Changes to a minibinder against an archaeal adenylate kinase

The target was adenylate kinase from Candidatus Woesearchaeota archaeon, possibly a single domain of it. Enzymes of this family transfer phosphate between adenine nucleotides.

Target sequence: MKKVISILGPPGAGKDTQCILASKKFNLKIISPGNILRKEIKKDTSLGKKIKEKIKKGDLIPDKIVEKIINKEIDESRKNVILSGTPRDLRQARKFKIDLLIFLKCSKNEIVARLLKRSKTQHRSDDTKKIIAHRWEIYKELTEPVVDYYKKKYKLKAVNGNLSIKQVSKQITPIIKRMLENNNI

Starting binder, a 70-residue minibinder: MDLEEVRKQALRIAKRFEEKYGIRLKSMEHAEFVDDVSFLLEFEDENGDIYFLFLTFEEDILDFYFFKKE

Backbone model:
């Protein structure tokens, strides 16, 4: 039975990087909202044309369209799947059948430091610090309920996301390995 | 997509939110990061309530969060 794994965490936690590393180790198909939208646009389908027109007009892409495409890609995959940054919020979590959520637990201070270091405005702008603070608050409002939802379902594994890329990957690797090997009756 | 192109798109989105929700744009701030550009847009309605629209542009894909200030 195909397994669906998700990696979640605050902005700057390294979700995409960890998905790439896990995908290489376990031969997983990576699905993310950005990649799926770009792929659909290139297909020149009715849906792809609709998405392209919305972008051209400066319209936002409804979450329901993104969710439909993600579910289609999961259903069509012959490989086990790893989702990056999905579910986005609790409403979306209820719409996806995810077997394991890996949560990159990070402190606010660590995330602020990472995002400041990655800022092109050289951290001298008060606007940059204000925007980083809002990214953190949005994450708390939307993502923490998702973490609680999967914890209650016994489908959550938290790792220390404050560590280096290699150290975080070393925590994730045995979690995924055990999950993929666990086919108990 | 460069900063000026995404800024123009952010302003078009702001105008649509003004029309849809009956709110008025007060400010737009941005920050550039290695992988994305983020905009924080602040709006006010006729009752003085404050709303935020947070936009993140990563390549050709836009993500957004719209919420009322508590």
């Amino acid at each position: 039975m195909k397994k669906v794994i998700s990696i979640l965490g605050p902005p700057g936690a390294g979700k995409d990087t960890q998905c790439i590393l896990a995908s290489k180790k376990f031969n997983l198909k990576i699905i993310s909202p950005g990649n799926i939208l770009r792929k659909e646009i290139k297909k020149d389908t009715s849906l792809g044309k609709k998405i392209k027109e919305k972008i051209k007009k400066g319209d936002l892409i409804p979450d329901k369209i993104v969710e439909k495409i993600i579910n289609k890609e999961i259903d069509e995959s012959r490989k086990n799947v790893i989702l990056s940054g999905t579910p986005r919020d609790l409403r979306q979590a209820r719409k996806f059948k995810i077997d394991l959520l890996i949560f990159l637990k990070c402190s606010k201070n660590e995330i602020v430091a990472r995002l400041l270091k990655r800022s092109k405005t050289q951290h001298r702008s008060d606007d940059t610090k204000k925007i980083i603070a809002h990214r953190w608050e949005i994450y708390k409002e939307l993502t923490e309920p998702v973490v609680d939802y999967y914890k209650k379902k016994y489908k959550l594994k938290a790792v220390n996301g404050n560590l280096s890329i290699k150290q975080v990957s070393k925590q994730i690797t045995p979690i995924i390995k055990r999950m993929l090997e666990n086919n108990n009756i | 997509m460069d900063l000026e192109e995404v800024r123009k798109q952010a302003l078009r989105i702001a105008k649509r939110f003004e029309e849809k929700y009956g709110i008025r744009l007060k400010s737009m701030e941005h920050a550039e990061f290695v992988d994305d550009v983020s905009f924080l847009l602040e709006f006010e309605d006729e009752n003085g309530d404050i709303y935020f629209l947070f936009l993140t542009f990563e390549e050709d894909i836009l993500d957004f969060y719209f919420f009322k200030k508590e």

The site spanned target helices and loops around residues 34 to 60, Arg88 and residues 115 to 142, mixing charged and nonpolar side chains. All structures and outcomes here were computed, and none was tested at the bench. Each design was made from the current lead and compared with it.

The first design changed binder Arg16 to Asn and Tyr65 to His, and it ranked higher than the start. On the binder's helix, Arg16 had formed a salt bridge with target Asp59. The shorter Asn hydrogen-bonded to that residue and to the backbone of target Lys57 and Gly58. On the fourth strand, His65 gave up the tyrosine's contact with target Arg88 but stayed against target Ile138 and Leu142. Either change could have supplied the gain, and both were carried forward.

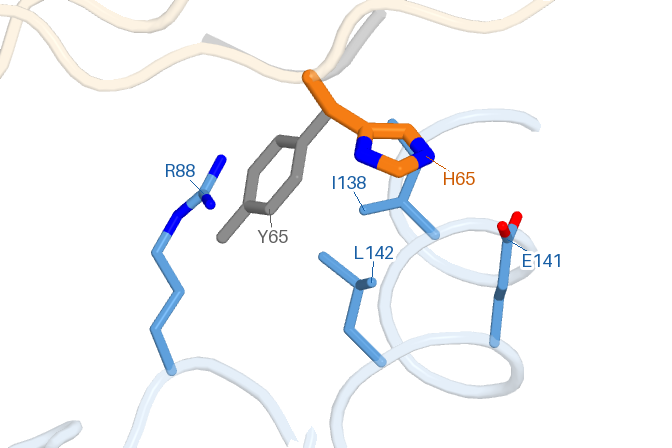
Binder Tyr65 to His near target Arg88, Ile138, Glu141 and Leu142, with the old side chain gray, the new one orange and target residues blue. The close-ups each come from a single predicted structure, whose polar contacts are dashed; the text counts only contacts that most of the models share.

With binder Asp36 to Ser and Phe54 to Glu, computed binding went down. Ser36 lost the salt bridge to target Arg135. The Phe54 ring had covered target Ile131, His134, Arg135 and Ile138, whereas Glu reached only Arg135 and Ile138. A carboxylate was probably a poor cover for this partly nonpolar helix face, though the lost bridge may also have mattered. Neither change was kept.

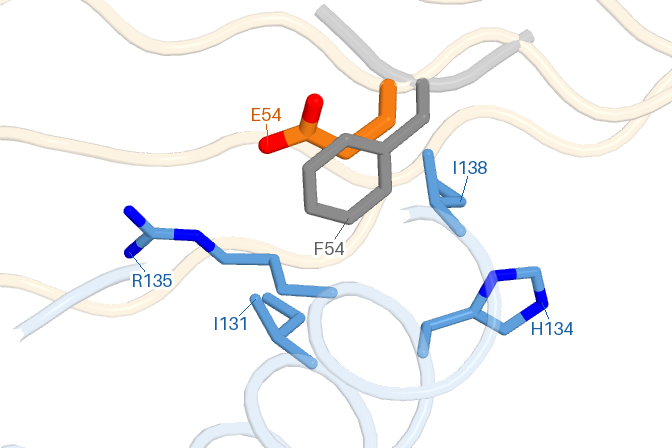
Binder Phe54 to Glu, with target Ile131, His134, Arg135 and Ile138.

Binder Glu29 to Gln was predicted to be harmless, and the lead stayed. This first-strand glutamate had paired with target Lys130 while lying close to the like charge of target Asp127. Gln hydrogen-bonded to Asp127 but left Lys130, so relief of the repulsion may have been offset by losing the attraction.

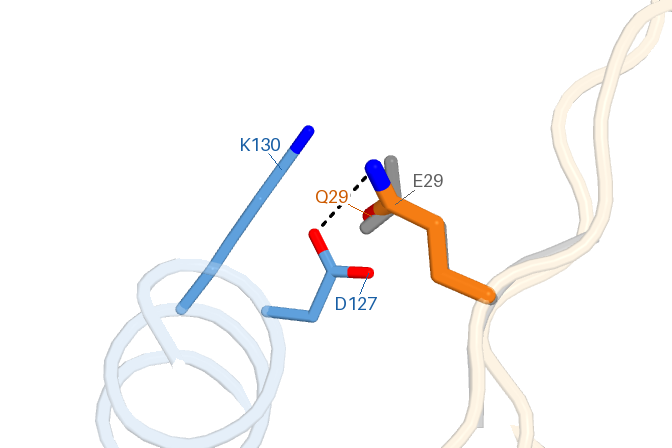
Binder Glu29 to Gln, with target Asp127 and Lys130.

Changing binder Ile13 to Val and Phe64 to His left the ranking about level. The smaller Val still touched target Gly58 but no longer reached target Leu60. His64, like Phe, lay against Leu60 and kept the backbone hydrogen bond to target Arg88. The pair was tolerated but not adopted.

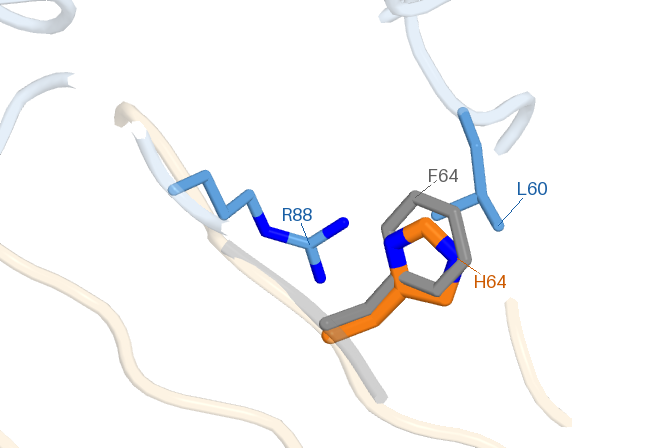
Binder Phe64 to His, with target Leu60 and Arg88.

A design with binder Glu29 to Gln, Ala31 to Leu and Val34 to Trp scored far below the current lead, and could not be placed reliably on the target. Ala31 had sat against target Thr128 and Ile131, and Val34 had shared a backbone hydrogen bond with target Arg118. Since Gln29 alone had been harmless, crowding by one or both larger side chains was a plausible cause.

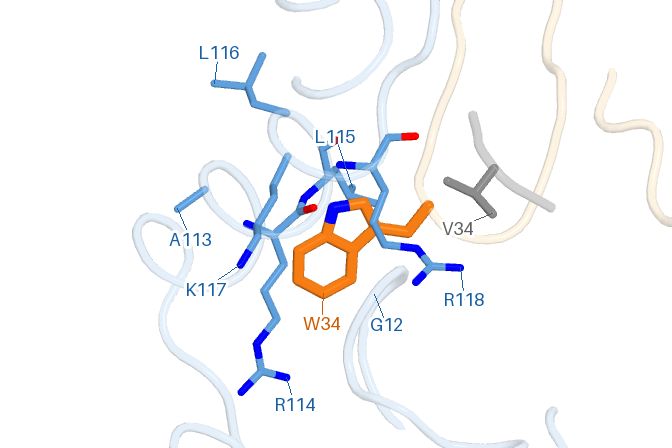
Binder Val34 to Trp, laid onto the earlier design's pose, with target Gly12 and Ala113 through Arg118.

Binder Gln9 to Ile made no real difference in the prediction. This helix position traded a hydrogen bond to the backbone of target Ile55 for nonpolar contact with the same residue, apparently an even exchange here. The lead kept Gln9.

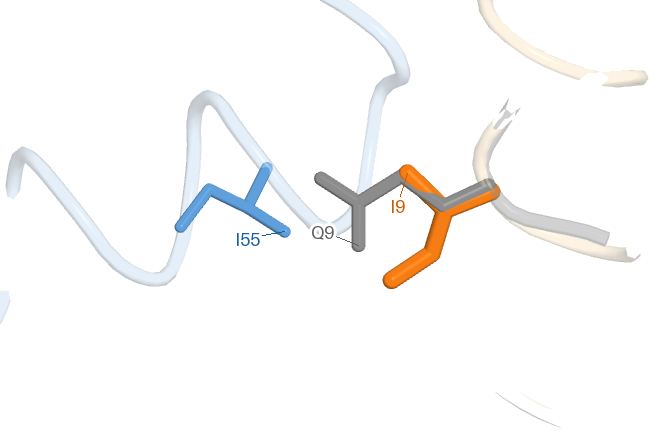
Binder Gln9 to Ile, with target Ile55.

Binder Glu29 to Asp together with Leu40 to Tyr came out behind in the prediction. Asp29 remained near the negative target Asp127 but lost the bridge to target Lys130, which may have left the repulsion uncompensated. On the second strand, Tyr40 kept the leucine's contacts with target Lys130 and His134 and added Ile131. Its own effect could not be separated, and both changes were dropped.

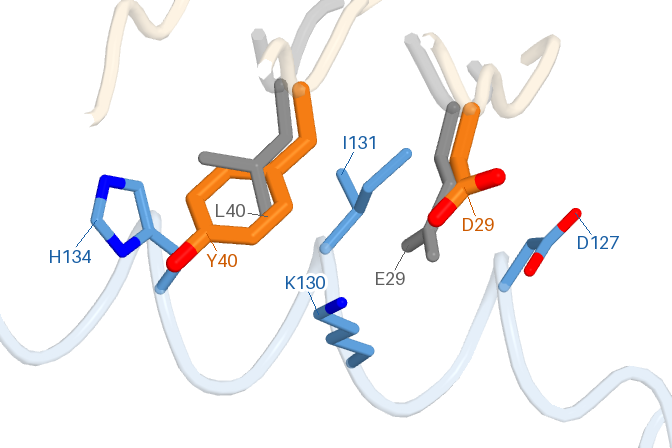
Binder Glu29 to Asp and Leu40 to Tyr, with target Asp127, Lys130, Ile131 and His134.

When binder Glu29 was changed to Ile, computed binding went up. The salt bridge and the repulsion both disappeared, and the branched side chain rested on target Asp127, Lys130 and Ile131. Because Gln had also removed the charge without benefit, the added nonpolar contact was the likelier explanation. This became the current lead.

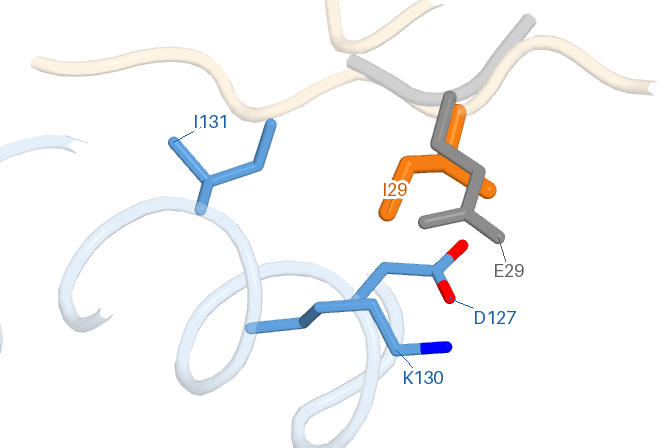
Binder Glu29 to Ile, with target Asp127, Lys130 and Ile131.

Binder Ser38 to Asp scored about level with the lead and was not kept. Ser, on the second strand, had only grazed target Ile131 and Arg135, while Asp contacted both and formed a salt bridge with the arginine. Binder Asp36 already paired with Arg135, so another acid may have had little to add.

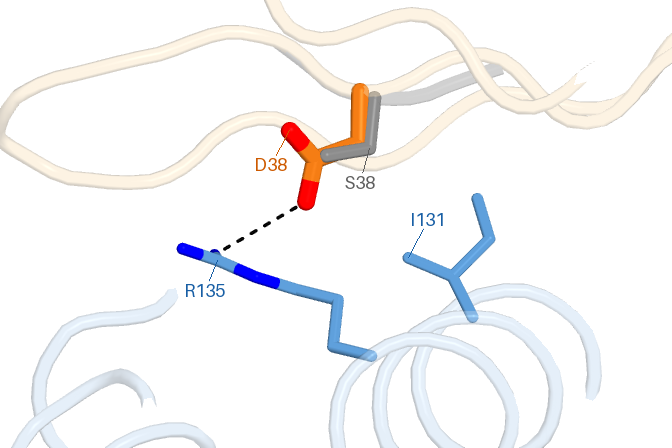
Binder Ser38 to Asp, with target Ile131 and Arg135.

The combination of binder Ile61 to Thr, Asp63 to Glu and His65 to Ala ranked far lower, with no dependable bound arrangement. All three sat on the fourth strand. Ile61 had lain against target Gly34, Leu37 and Arg38, and Asp63 had paired with target Arg88. His65 had covered target Ile138 and Leu142 and hydrogen-bonded to Glu141. Shrinking two side chains and lengthening the acid probably disrupted the strand's fit, though no single change could be blamed.

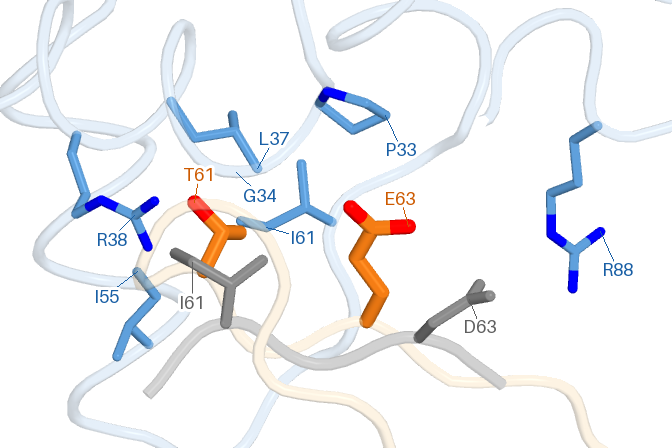
Binder Ile61 to Thr and Asp63 to Glu, laid onto the earlier design's pose, with target residues including Gly34, Leu37, Arg38 and Arg88.

Binder Phe52 to Tyr with Phe64 to Trp was predicted to be very harmful, and the binder's placement became uncertain. Phe52 had made no consistent target contact, while Phe64 had rested on target Leu60 and bonded through the backbone to target Arg88. His had been tolerated at 64, so the larger indole may not have fitted, although the new hydroxyl at 52 could not be cleared.

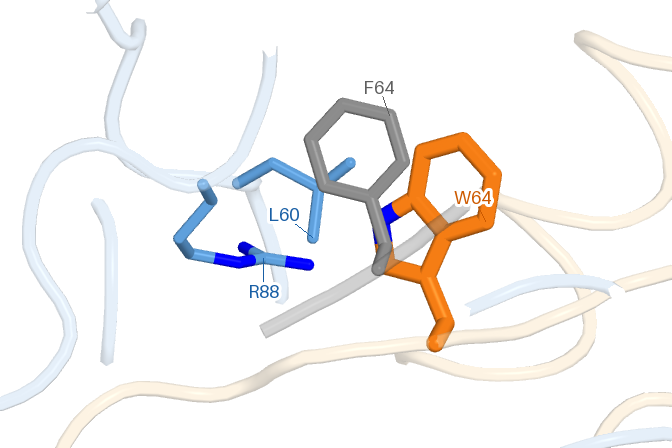
Binder Phe64 to Trp, with target Leu60 and Arg88.

Changing binder Ala31 to Leu, Glu58 to Arg and Glu59 to Gln lowered computed binding. Leu31 extended the alanine's contacts to target Ser119, Thr121 and Ile132. Arg58 escaped the glutamate's repulsion from target Asp16 but found no stable partner. In the adjoining loop, Gln59 reduced a salt bridge with target Arg38 to a hydrogen bond. That weaker pairing or crowding at 31 might have outweighed the extra contact, and the lead stayed.

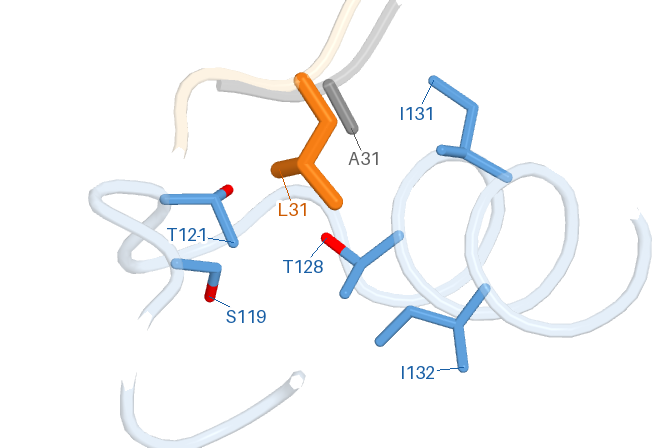
Binder Ala31 to Leu, with target Ser119, Thr121, Thr128, Ile131 and Ile132.

Binder Gln9 to Ile, now on the lead carrying Ile29, scored far below it and gave no trustworthy complex. Gln9 had no persistent target contact in this lead, and the same change had earlier been harmless. The contacts did not explain the drop.

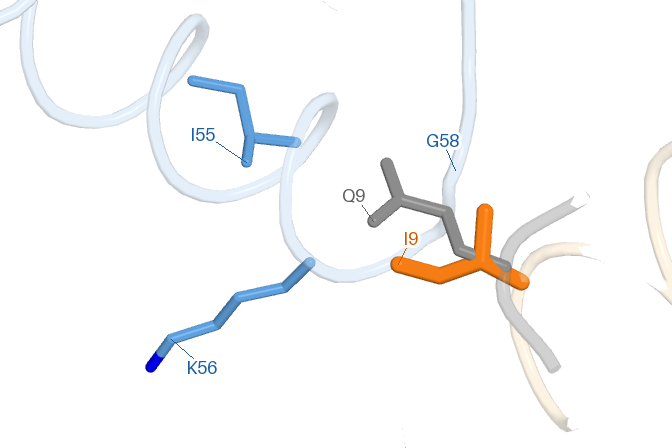
Binder Gln9 to Ile, with target Ile55, Lys56 and Gly58.

A design carrying binder Phe17 to Ile, Phe33 to Leu and Leu40 to Ile came out far behind in the prediction. On the first strand, Phe33 had nestled among target Leu115, Ser119, Thr128, Ile131 and Ile132, of which Leu reached only Ser119. Ile17 nearly lost hold of target Leu60, and Ile40 shifted from target Lys130 to Ile131 while keeping His134. The smaller replacements for the rings probably left nonpolar surface uncovered.

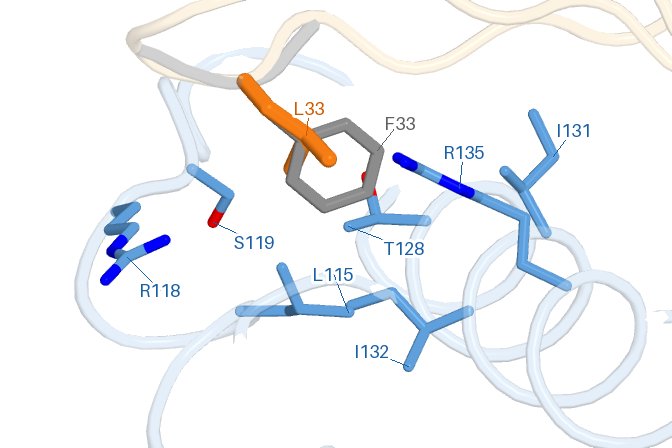
Binder Phe33 to Leu, with target Leu115, Arg118, Ser119, Thr128, Ile131, Ile132 and Arg135.

Binder Gln9 to Ile, Ser38 to Asp and Phe67 to Arg together ranked higher. Ile9 met target Ile55, and Asp38 touched target Ile131 and paired with Arg135. On the fourth strand, Phe67 had only brushed target His134, whereas Arg formed a salt bridge with target Glu141. Neither Ile9 nor Asp38 had helped alone, which pointed to Arg67 or to the combination, but Arg67 was never tested separately. All three entered the current lead.

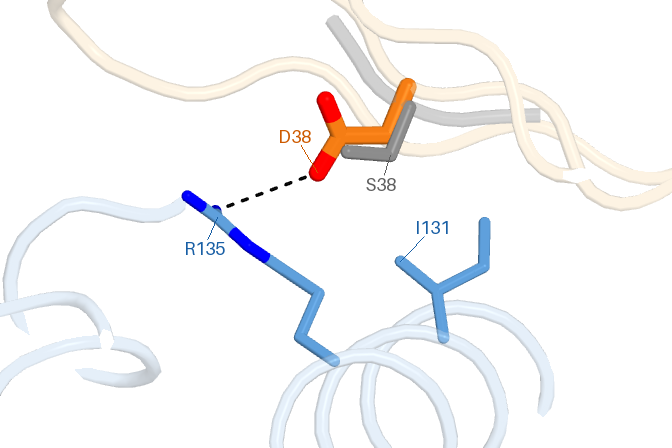
Binder Ser38 to Asp, with target Ile131 and Arg135.

Computed binding fell sharply with binder Glu32 to Ala, Phe33 to Lys and Phe64 to Trp. The binder shifted, and position 32 lost its backbone hydrogen bonds with target Lys120 and Thr121. Lys33 held none of the ring's contacts, as might be expected of a charge in a largely nonpolar pocket. Trp64 stayed on target Leu60 but bonded to the backbone of target Gly58 and no longer to Arg88. Any of these could have contributed, and none was kept.

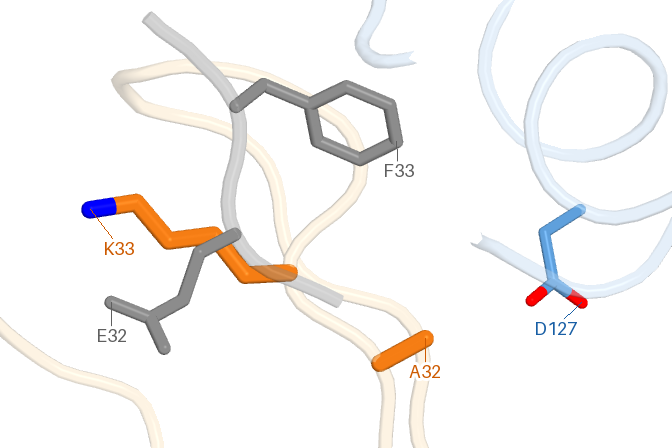
Binder Phe33 to Lys and Glu32 to Ala near target Asp127, with the old binder laid onto the new pose.

Binder Val34 to Met with Leu62 to Arg scored below the lead. Met34 preserved the backbone hydrogen bond to target Arg118 but lost the valine's packing against it. Arg62 left target Leu60 for target Ile55 and the backbone of Asp59, while binder Ile9 lost Ile55. The new polar contact apparently did not repay the lost packing.

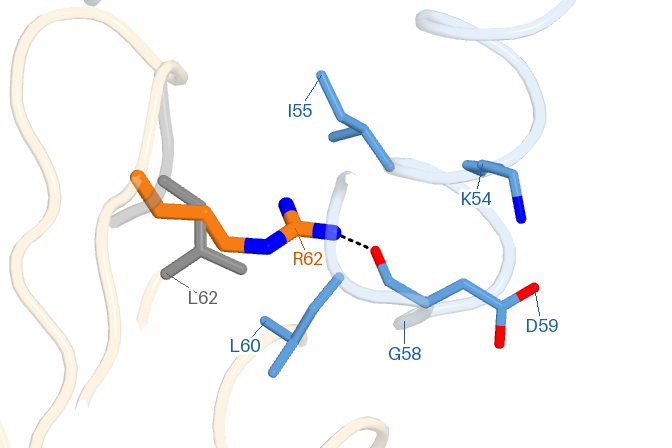
Binder Leu62 to Arg, with target Lys54, Ile55, Gly58, Asp59 and Leu60.

Binder Arg12 to Lys was predicted to be neutral and was not adopted. From the helix, either long basic side chain hydrogen-bonded to the backbone of target Lys56 and lay along Lys57, consistent with the unchanged ranking.

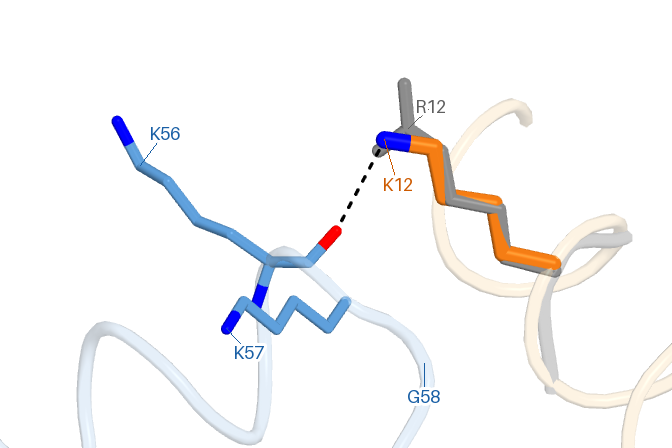
Binder Arg12 to Lys, with target Lys56, Lys57 and Gly58.

The best design overall carried Ile9, Asn16, Ile29, Asp38, His65 and Arg67. It ranked far above the start, with a confidently predicted interface.

Final binder: MDLEEVRKIALRIAKNFEEKYGIRLKSMIHAEFVDDVDFLLEFEDENGDIYFLFLTFEEDILDFHFRKKE

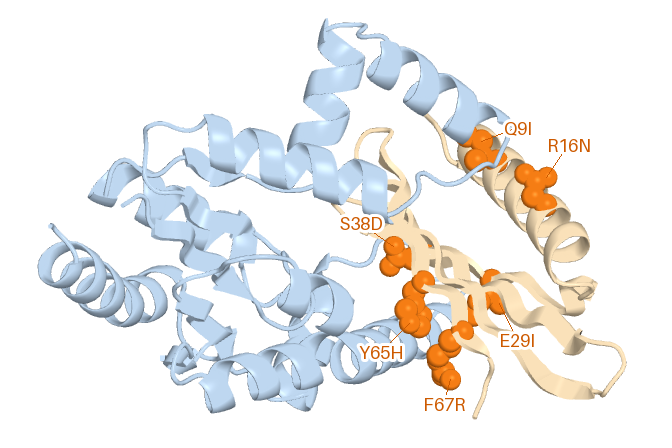
The whole final complex, with the target pale blue, the binder pale orange and side chains that differ from the start as orange spheres.

The predictions favored nonpolar cover for the target helix bearing Ile131, His134 and Ile138. This came from binder Ile29 and Leu40, a small Ala31 and aromatic rings at 33 and 54, with backbone hydrogen bonds at 32 and 34 fastening that side. Across the site, they favored binder Phe17, Leu62 and Phe or His at 64 against target Leu60, and binder Ile61 against target Leu37.

Around these patches, the favored design placed binder acids at 36 and 38 for target Arg135, at 59 for target Arg38 and at 63 for target Arg88. Binder His65 and Arg67 met target Glu141, and binder Asn16 bonded to target residues 57 to 59. The predictions argued against an acid at binder 29, smaller or charged replacements for Phe33, a charge at 54 or 62, and added bulk at 31, 34 or 64. Apart from position 29, those warnings rested on changes made in groups, so the blame at any one position remained an inference.